# Side-chain preferences of a minibinder against a plant RNA polymerase

The starting design is a 75-residue minibinder, modelled with one strand paired against a target strand and with helices and loops covering the adjacent surface. Its target is a DNA-directed RNA polymerase from Caryophyllales, possibly a single domain of it.

Target sequence: MAPLLFEDIFNITRVDPDGKKFDKVSRIEAQSDKFDAYILLDVNIDVYPINRDKRYTIGLATTLDLDGTPDTGYYNQTTRETLADKYEYVMHGKTYRVADIEVDGQEKGEIYVSYGGLLMLLRVDKSVSKHFELDQRLFLLMKKTE

Starting design: EKKKFTKEEGKKILKKHNKLFGKGKVYVKKNIDDDDDNDFEEINFLSFYYGMTVEELKEYLKSFGLDEYIDPILN

All structures here are predicted, and every binding outcome is inferred from them without measurement.

Binder Lys25, Tyr27 and Lys29 form backbone hydrogen bonds with target His92, Val90 and Glu88, respectively. From the binder's second helix, Phe64 sits among target Arg27, Leu40, Tyr112, Leu119, Met120 and Leu121, while Tyr60 lies against target Phe22, Asp42 and Leu119. Binder loop residues Phe45, Phe48 and Met52 together cover target Phe22, Val25 and Leu118.

Each step mutates the binder, starting from the best design so far, and is judged against that design.

## The first helix and the loops

Step 1, Gly22Phe/Gly24Ala/Tyr49Phe/Met52Tyr, is predicted to bind more weakly. Binder Gly22, Gly24 and Tyr49 originally only graze the target, while Met52 rests on target Phe22. The glycines may allow a turn into the strand that other residues accommodate poorly, but the variant cannot be placed reliably, so the cause is uncertain.

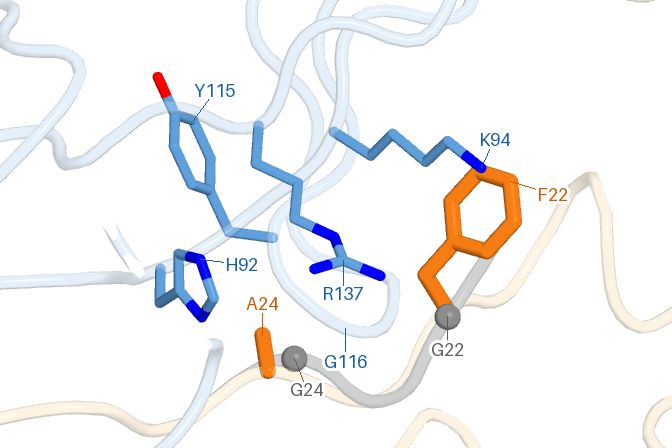
Gly22Phe/Gly24Ala near target His92, Tyr115 and Arg137, with old side chains gray, new ones orange and target residues blue. Dashes in these pictures mark polar contacts in a single prediction; the text follows the consensus of the predictions, so the two can differ.

In step 2, His17Gly/Ile32Arg is expected to hurt. Binder His17 hydrogen-bonds to target Ser114 and the backbone of target Gly117, and binder Ile32 lies against target Glu88. Glycine removes the histidine ring and may loosen the helix, although no dependable model of the new complex separates the two mutations.

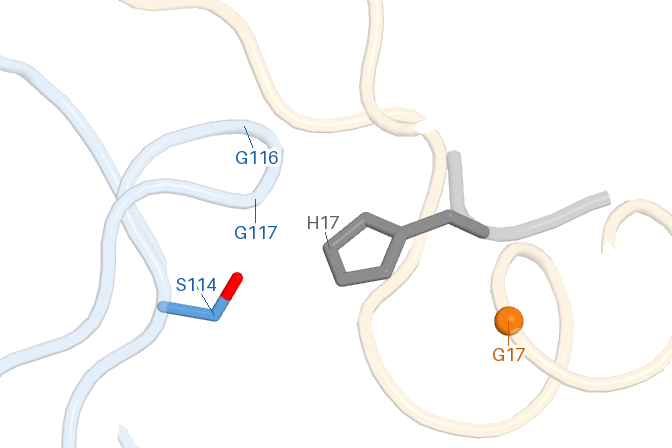
His17Gly beside target Ser114, Gly116 and Gly117.

## The second helix and neighbouring loops

Leu20Ala/Lys29Arg/Asn38Gln/Phe64Ser, in step 3, gives weaker predicted binding, and the starting design stays. The variant's position on the target is unresolved. A small polar serine probably cannot replace binder Phe64 against target Leu40, Leu119 and Leu121, but the changes to binder Lys29 and Asn38, which both contact target Asp85, could also contribute.

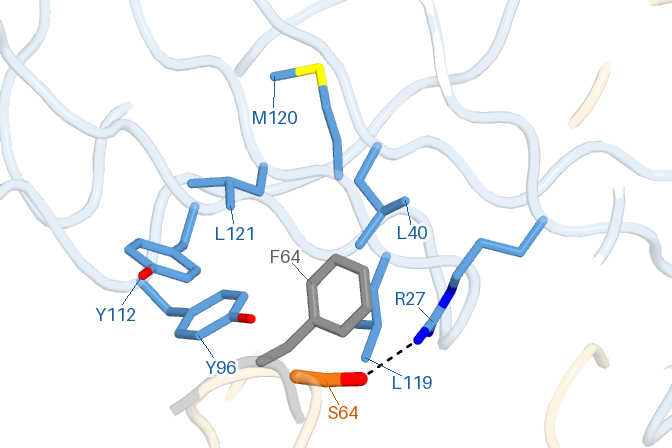
Phe64Ser among target Leu40, Tyr112, Leu119 and Leu121.

Step 4 introduces Tyr60Trp/Ser63Glu, which is predicted to bind more tightly and is carried forward. Binder Trp60 gives up the tyrosine's hydrogen bonds to target Asp42 and Gly117 and its contact with target Leu119. It still lies on target Phe22 and Asp42 and now reaches target Lys21, Val25 and Arg27, bonding to the arginine through its backbone.

Binder Glu63 loses the serine's hydrogen bond to target Arg27, touches target Leu40 and approaches the like-charged target Asp18. The salt bridge from binder Glu59 to target Lys21 also disappears. The broader indole ring may outweigh these costs, though neither mutation is tested alone.

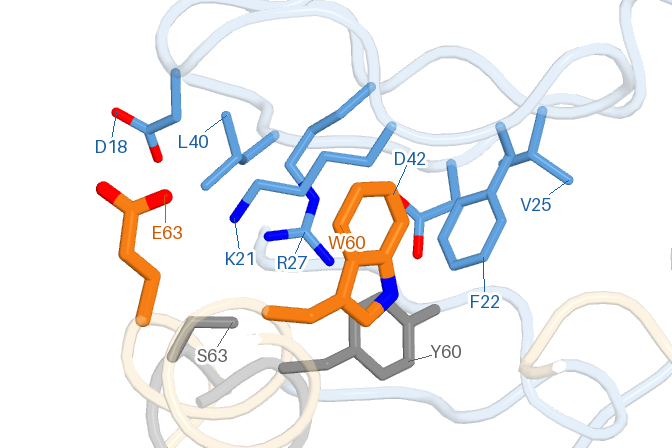
Tyr60Trp/Ser63Glu with target Asp18, Phe22, Arg27, Leu40 and Asp42.

With Gly24Leu/Phe64Thr, step 5 is predicted to bind far more weakly. No trustworthy arrangement of the complex emerges. Threonine is probably too short and polar for the target leucines around binder Phe64, and leucine at binder position 24 may strain the loop beside target His92.

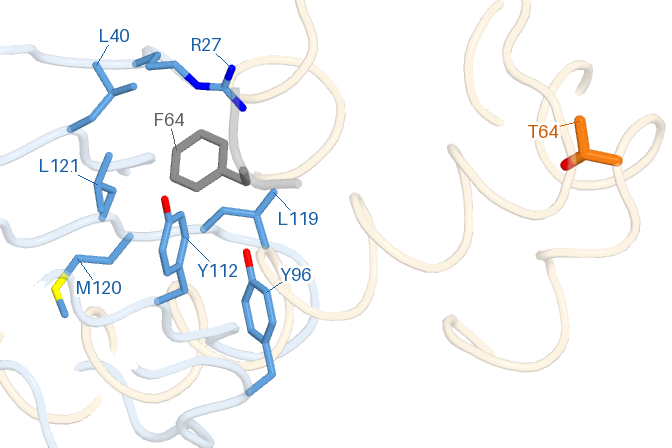
Phe64Thr, overlaid on the earlier pose, with target Leu40, Leu119 and Leu121.

Step 6, Gly22Gln/Lys23Glu/Phe45Ala/Met52Ile, is expected to hurt greatly. Beforehand, binder Phe45 covers target Asn44 and Leu118, Met52 meets target Phe22, and the Lys23 backbone bonds to target Arg137. Lost nonpolar surface and altered loop shape are plausible causes, but the new contacts cannot be determined.

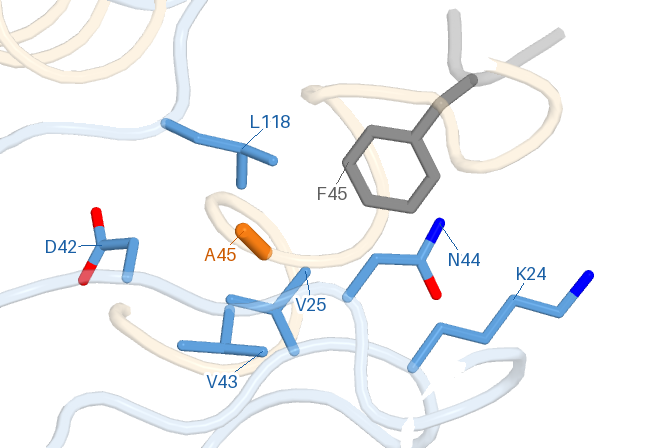
Phe45Ala, overlaid on the earlier pose, near target Val25, Asn44 and Leu118.

## The paired strands and their flanks

In step 7, Phe21Val/Phe40Leu weakens predicted binding. Binder Phe40 spans target Tyr75, Ala84, Glu88 and Val90, with a backbone hydrogen bond to target Gln77, whereas Leu40 retains only target Tyr75. Binder Val21 keeps its contact with target Tyr96 and adds target Ser114. Contacts shift elsewhere too, with binder Phe45 leaving target Leu118. The reduced reach at position 40 is a likely contributor.

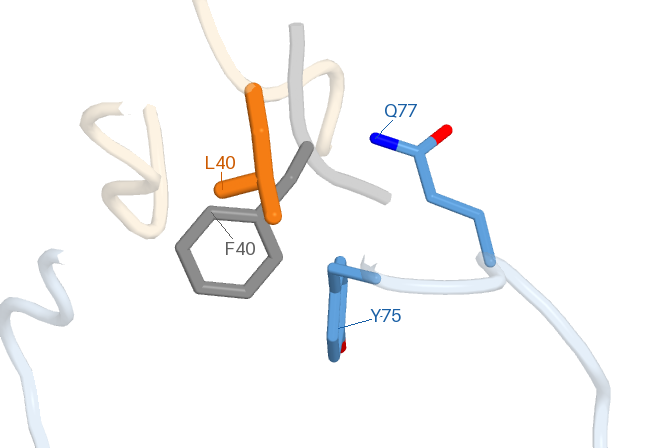
Phe40Leu near target Tyr75 and Gln77, with the old binder overlaid on the new pose.

The step 8 variant, Lys25Gln/Glu56Pro, is predicted to bind much more weakly. Binder Lys25 pairs with target His92 through its backbone, as glutamine also could, and binder Glu56 has no persistent partner. These contacts do not explain the result, and the variant has no reliable placement. Proline may disrupt the second helix.

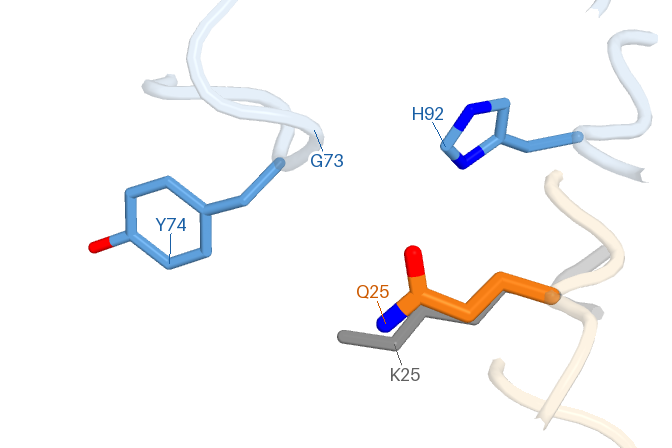
Lys25Gln beside target Gly73, Tyr74 and His92.

Tyr27Asp/Ile43Leu, in step 9, is expected to hurt severely. The ring of binder Tyr27 lies on target Tyr75 and Val90, and binder Ile43 touches target Val47. Aspartate replaces that ring with a charge and generally suits strands poorly, which may be why the modelling finds no convincing complex.

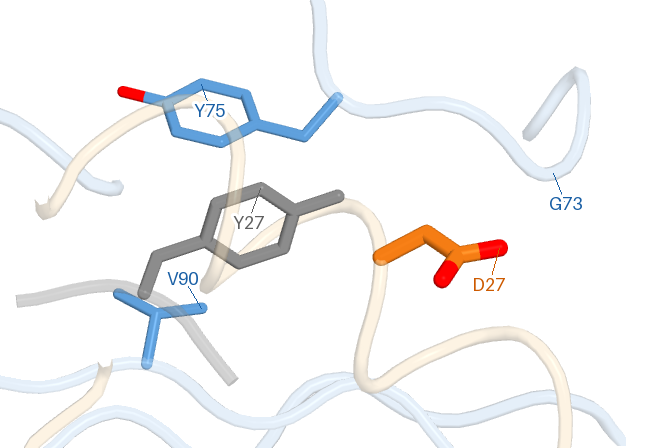
Tyr27Asp, overlaid on the earlier pose, with target Gly73, Tyr75 and Val90.

## The charged rim and the nonpolar patches

Step 10 makes Ile43Val/Glu56Asp; predicted binding tightens, and this becomes the best design so far. Binder Val43 preserves the contact with target Val47. Binder Asp56, unlike the longer glutamate, lies against target Lys21 and forms a salt bridge with it, and binder Glu59 regains its own bridge to that lysine. This charge pairing plausibly explains the gain, although the valine's share is unknown.

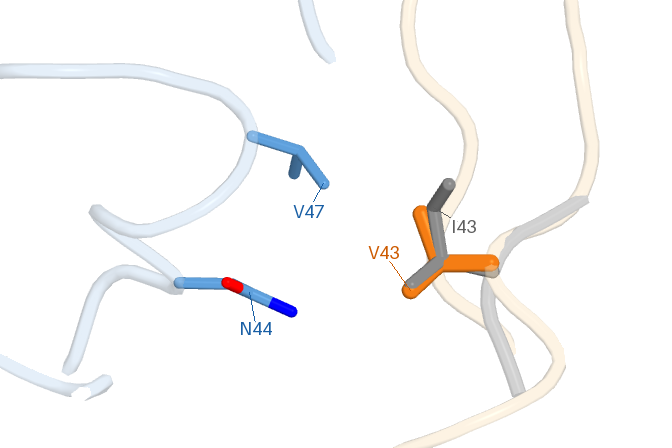
Ile43Val next to target Asn44 and Val47.

In step 11, Tyr50Ile/Glu59Phe is predicted to bind more weakly. Binder Phe59 touches target Asp18 but cannot form a salt bridge with target Lys21, and binder Asp56 loses its bridge too. Position 50 makes no lasting target contact before or after, which points toward the lost charge pairing.

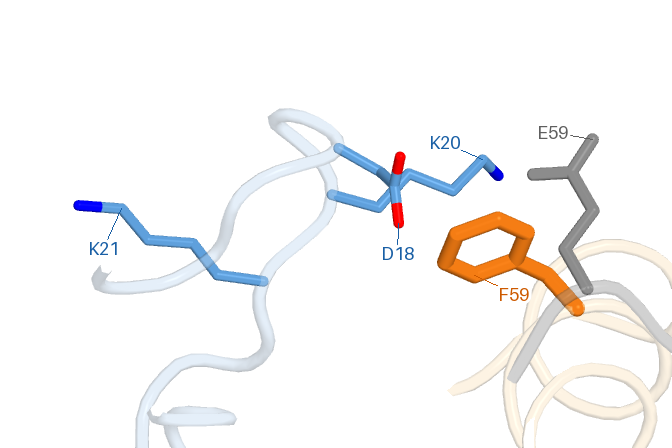
Glu59Phe with target Asp18, Lys20 and Lys21.

Step 12, Leu14Gly/Phe21Leu/Phe48Ala/Glu59Asp, is expected to hurt. Binder Phe48 covers target Phe22, Val25, Gly117 and Leu118, of which alanine reaches only Phe22. The shorter binder Asp59 misses target Lys21, and Gly14 gives up a marginal contact, while Leu21 stays on target Tyr96. Both thinner packing and the missing salt bridge may matter.

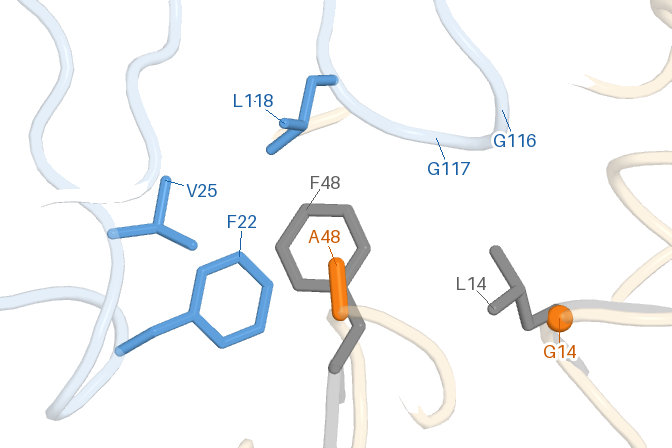
Phe48Ala/Leu14Gly near target Phe22, Val25, Gly117 and Leu118.

For Phe21Tyr/Phe48Met/Glu63Asp/Phe64Tyr, step 13, the prediction is far weaker binding. The bound geometry is too uncertain to read. Tyrosine would bring a hydroxyl into the largely nonpolar site of binder Phe64, and methionine may cover target Phe22 and Val25 less well than binder Phe48 does.

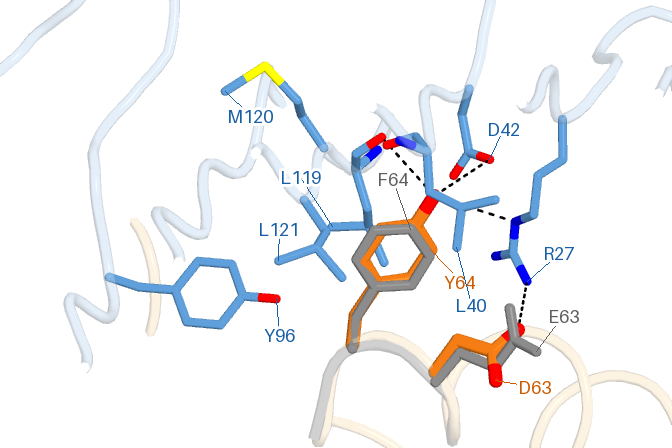
Phe64Tyr/Glu63Asp with target Arg27, Leu40, Asp42 and Leu119.

Step 14 combines Gly24Gln/Tyr27Asp/Phe40Val/Phe64Glu and is expected to hurt badly. It removes the binder rings at positions 27 and 40 from target Tyr75 and Val90, and would put a carboxylate among the target leucines around position 64. Any of these could be costly, and without a credible docked structure they cannot be distinguished.

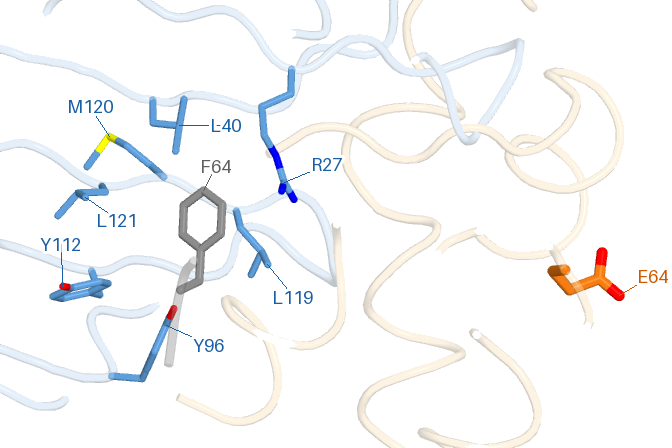
Phe64Glu, overlaid on the earlier pose, among target Leu40, Leu119 and Leu121.

## The strand's end and the helix-facing surface

In step 15, Lys23Arg/Lys29Arg/Phe45Leu/Asp56Ala is predicted to bind more weakly. Both binder arginines preserve the lysines' hydrogen bonds, Arg29 adds one to the backbone of target Ala84, and Leu45 meets target Gly116 and Leu118. However, binder Ala56 trades the salt bridge with target Lys21 for contact with target Phe22, and binder Phe64 loses its backbone bond to target Tyr96. These losses appear to outweigh the additions.

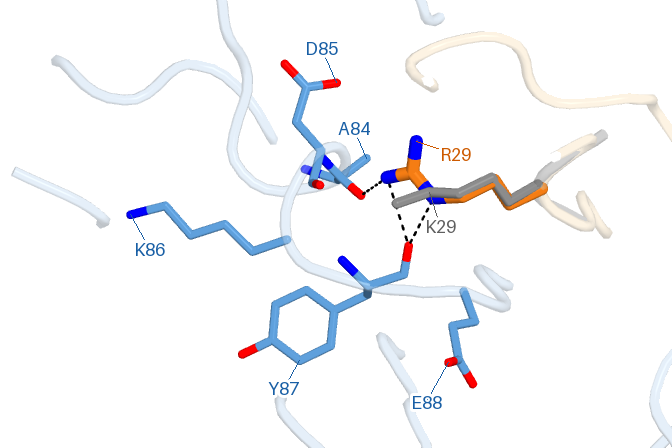
Lys29Arg beside target Ala84, Asp85, Tyr87 and Glu88.

Lys3Arg/Phe21Leu/Ser47Asp/Phe64Met, in step 16, is expected to help, and all four mutations are kept. Binder Ser47 only brushes target Phe22, whereas Asp47 forms a salt bridge with target Lys24. Binder Met64 retains the phenylalanine's contacts except target Tyr112, suggesting that a flexible nonpolar chain can serve here. Binder Leu21 stays on target Tyr96, Phe45 gains target Val25, and Arg3 has no stable partner. The new bridge is a plausible source of the gain, but it is not isolated.

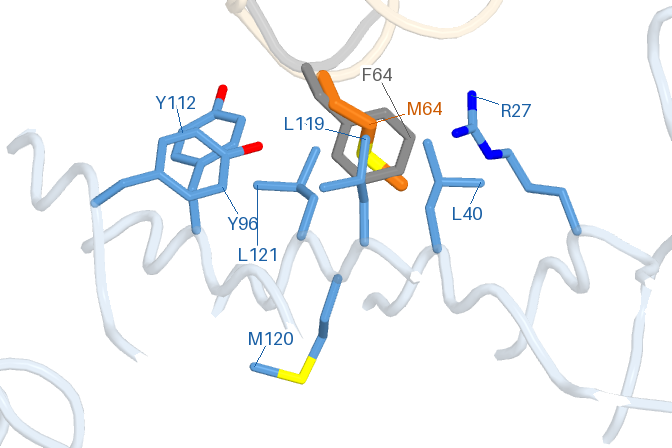
Phe64Met among target Arg27, Leu40, Tyr112, Leu119 and Leu121.

Step 17, Tyr27Phe/Lys29Met/Asp56Tyr/Leu66Phe, sharply weakens predicted binding. Binder Met29 maintains strand pairing but lacks the amine that bonds to the backbone of target Asp85 and Tyr87. Binder Tyr56 scarcely reaches target Lys21, forfeiting the salt bridge. Binder Phe27 and Phe66 keep their predecessors' partners, so the lost polar interactions offer the most visible explanation.

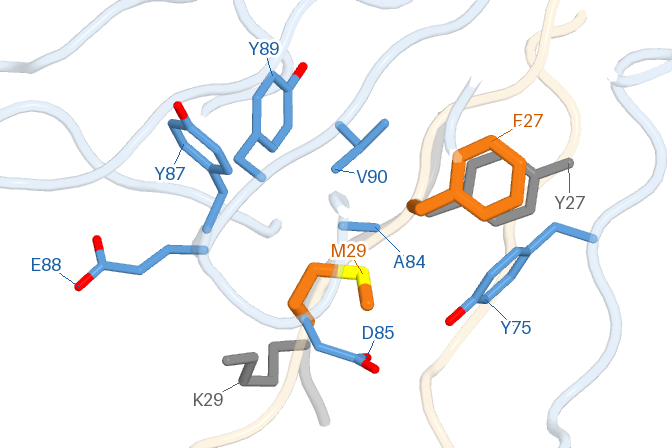
Lys29Met/Tyr27Phe along target Asp85, Tyr87, Glu88 and Val90.

With Lys29Leu/Phe40Arg/Met52Lys/Leu66Phe, step 18 is predicted to bind far more weakly. Binder Leu29 likewise loses the hydrogen bonds to target Asp85 and Tyr87, and Arg40 leaves the patch formed by target Ala84, Glu88 and Val90. Binder Lys52 and Phe66 keep the earlier contacts, although the former puts a positive charge near target Lys21. Poorer anchoring around the paired strands probably contributes.

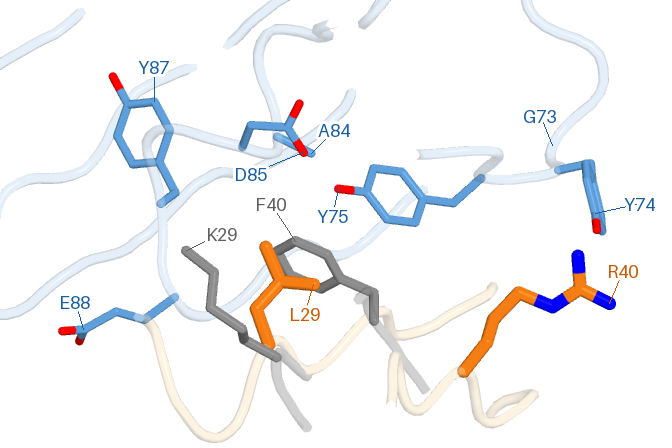
Lys29Leu/Phe40Arg with target Tyr75, Ala84, Asp85, Tyr87 and Glu88.

In step 19, His17Asp/Leu21Gly/Phe45Thr/Phe48Ala is expected to hurt substantially. The mutations remove the binder rings covering target Val25 and Leu118, the leucine on target Tyr96, and the histidine bonded to target Ser114. The variant cannot be positioned with confidence, perhaps because so much contact surface disappears together.

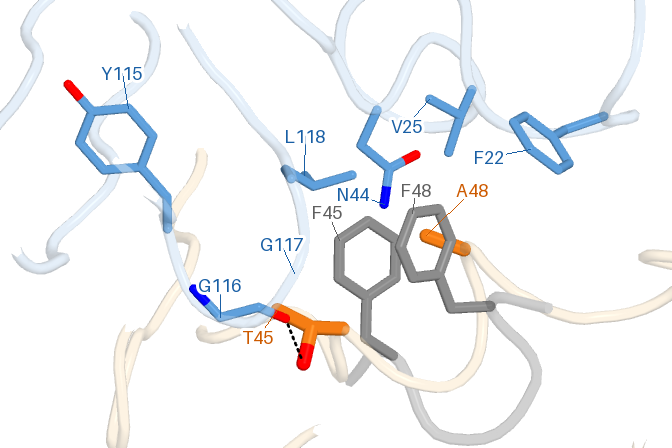
Phe45Thr/Phe48Ala near target Phe22, Val25, Asn44 and Leu118.

## The whole interface

The best design overall comes from step 16 and is predicted to bind far more tightly than the start, with a confidently modelled interface. It carries Lys3Arg/Phe21Leu/Ile43Val/Ser47Asp/Glu56Asp/Tyr60Trp/Ser63Glu/Phe64Met. In this model, binder Trp60 also hydrogen-bonds to target Asp42, and binder Glu63 forms a salt bridge with target Arg27 while remaining near target Asp18.

Final design: EKRKFTKEEGKKILKKHNKLLGKGKVYVKKNIDDDDDNDFEEVNFLDFYYGMTVEDLKEWLKEMGLDEYIDPILN

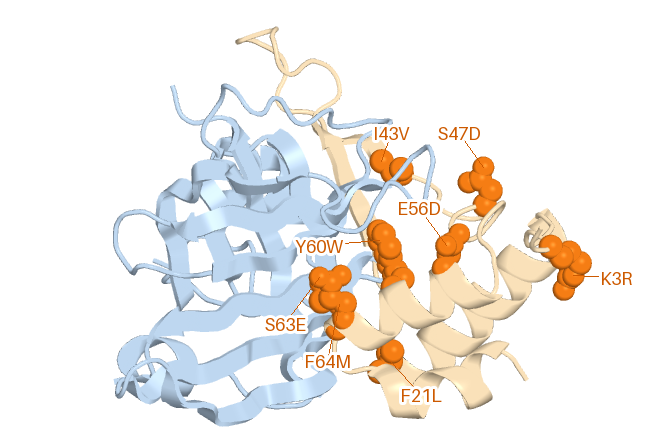
The final complex, with the target pale blue, the binder pale orange and side chains that differ from the start as orange spheres.

Because every step changes several residues, preferences at single positions remain inferences. The predictions favor a binder strand at positions 25 to 29 paired with target Glu88 to His92, supported by aromatic rings at 27 and 40 and a hydrogen-bonding lysine at 29. On the adjacent surface, they favor binder His17, Phe45, Phe48 and Trp60, leucine or phenylalanine at 21, and methionine or phenylalanine at 64. At the rim, they favor acids that reach the target's lysines: binder Asp56 and Glu59 for target Lys21, and binder Asp47 for target Lys24.

The predictions disfavor binders with polar or charged side chains at 64, no ring at 27, 40 or 48, or broken salt bridges to target Lys21. More tentatively, they argue against replacing the binder's loop glycines at 22 and 24, or putting glycine or proline into its interface helices.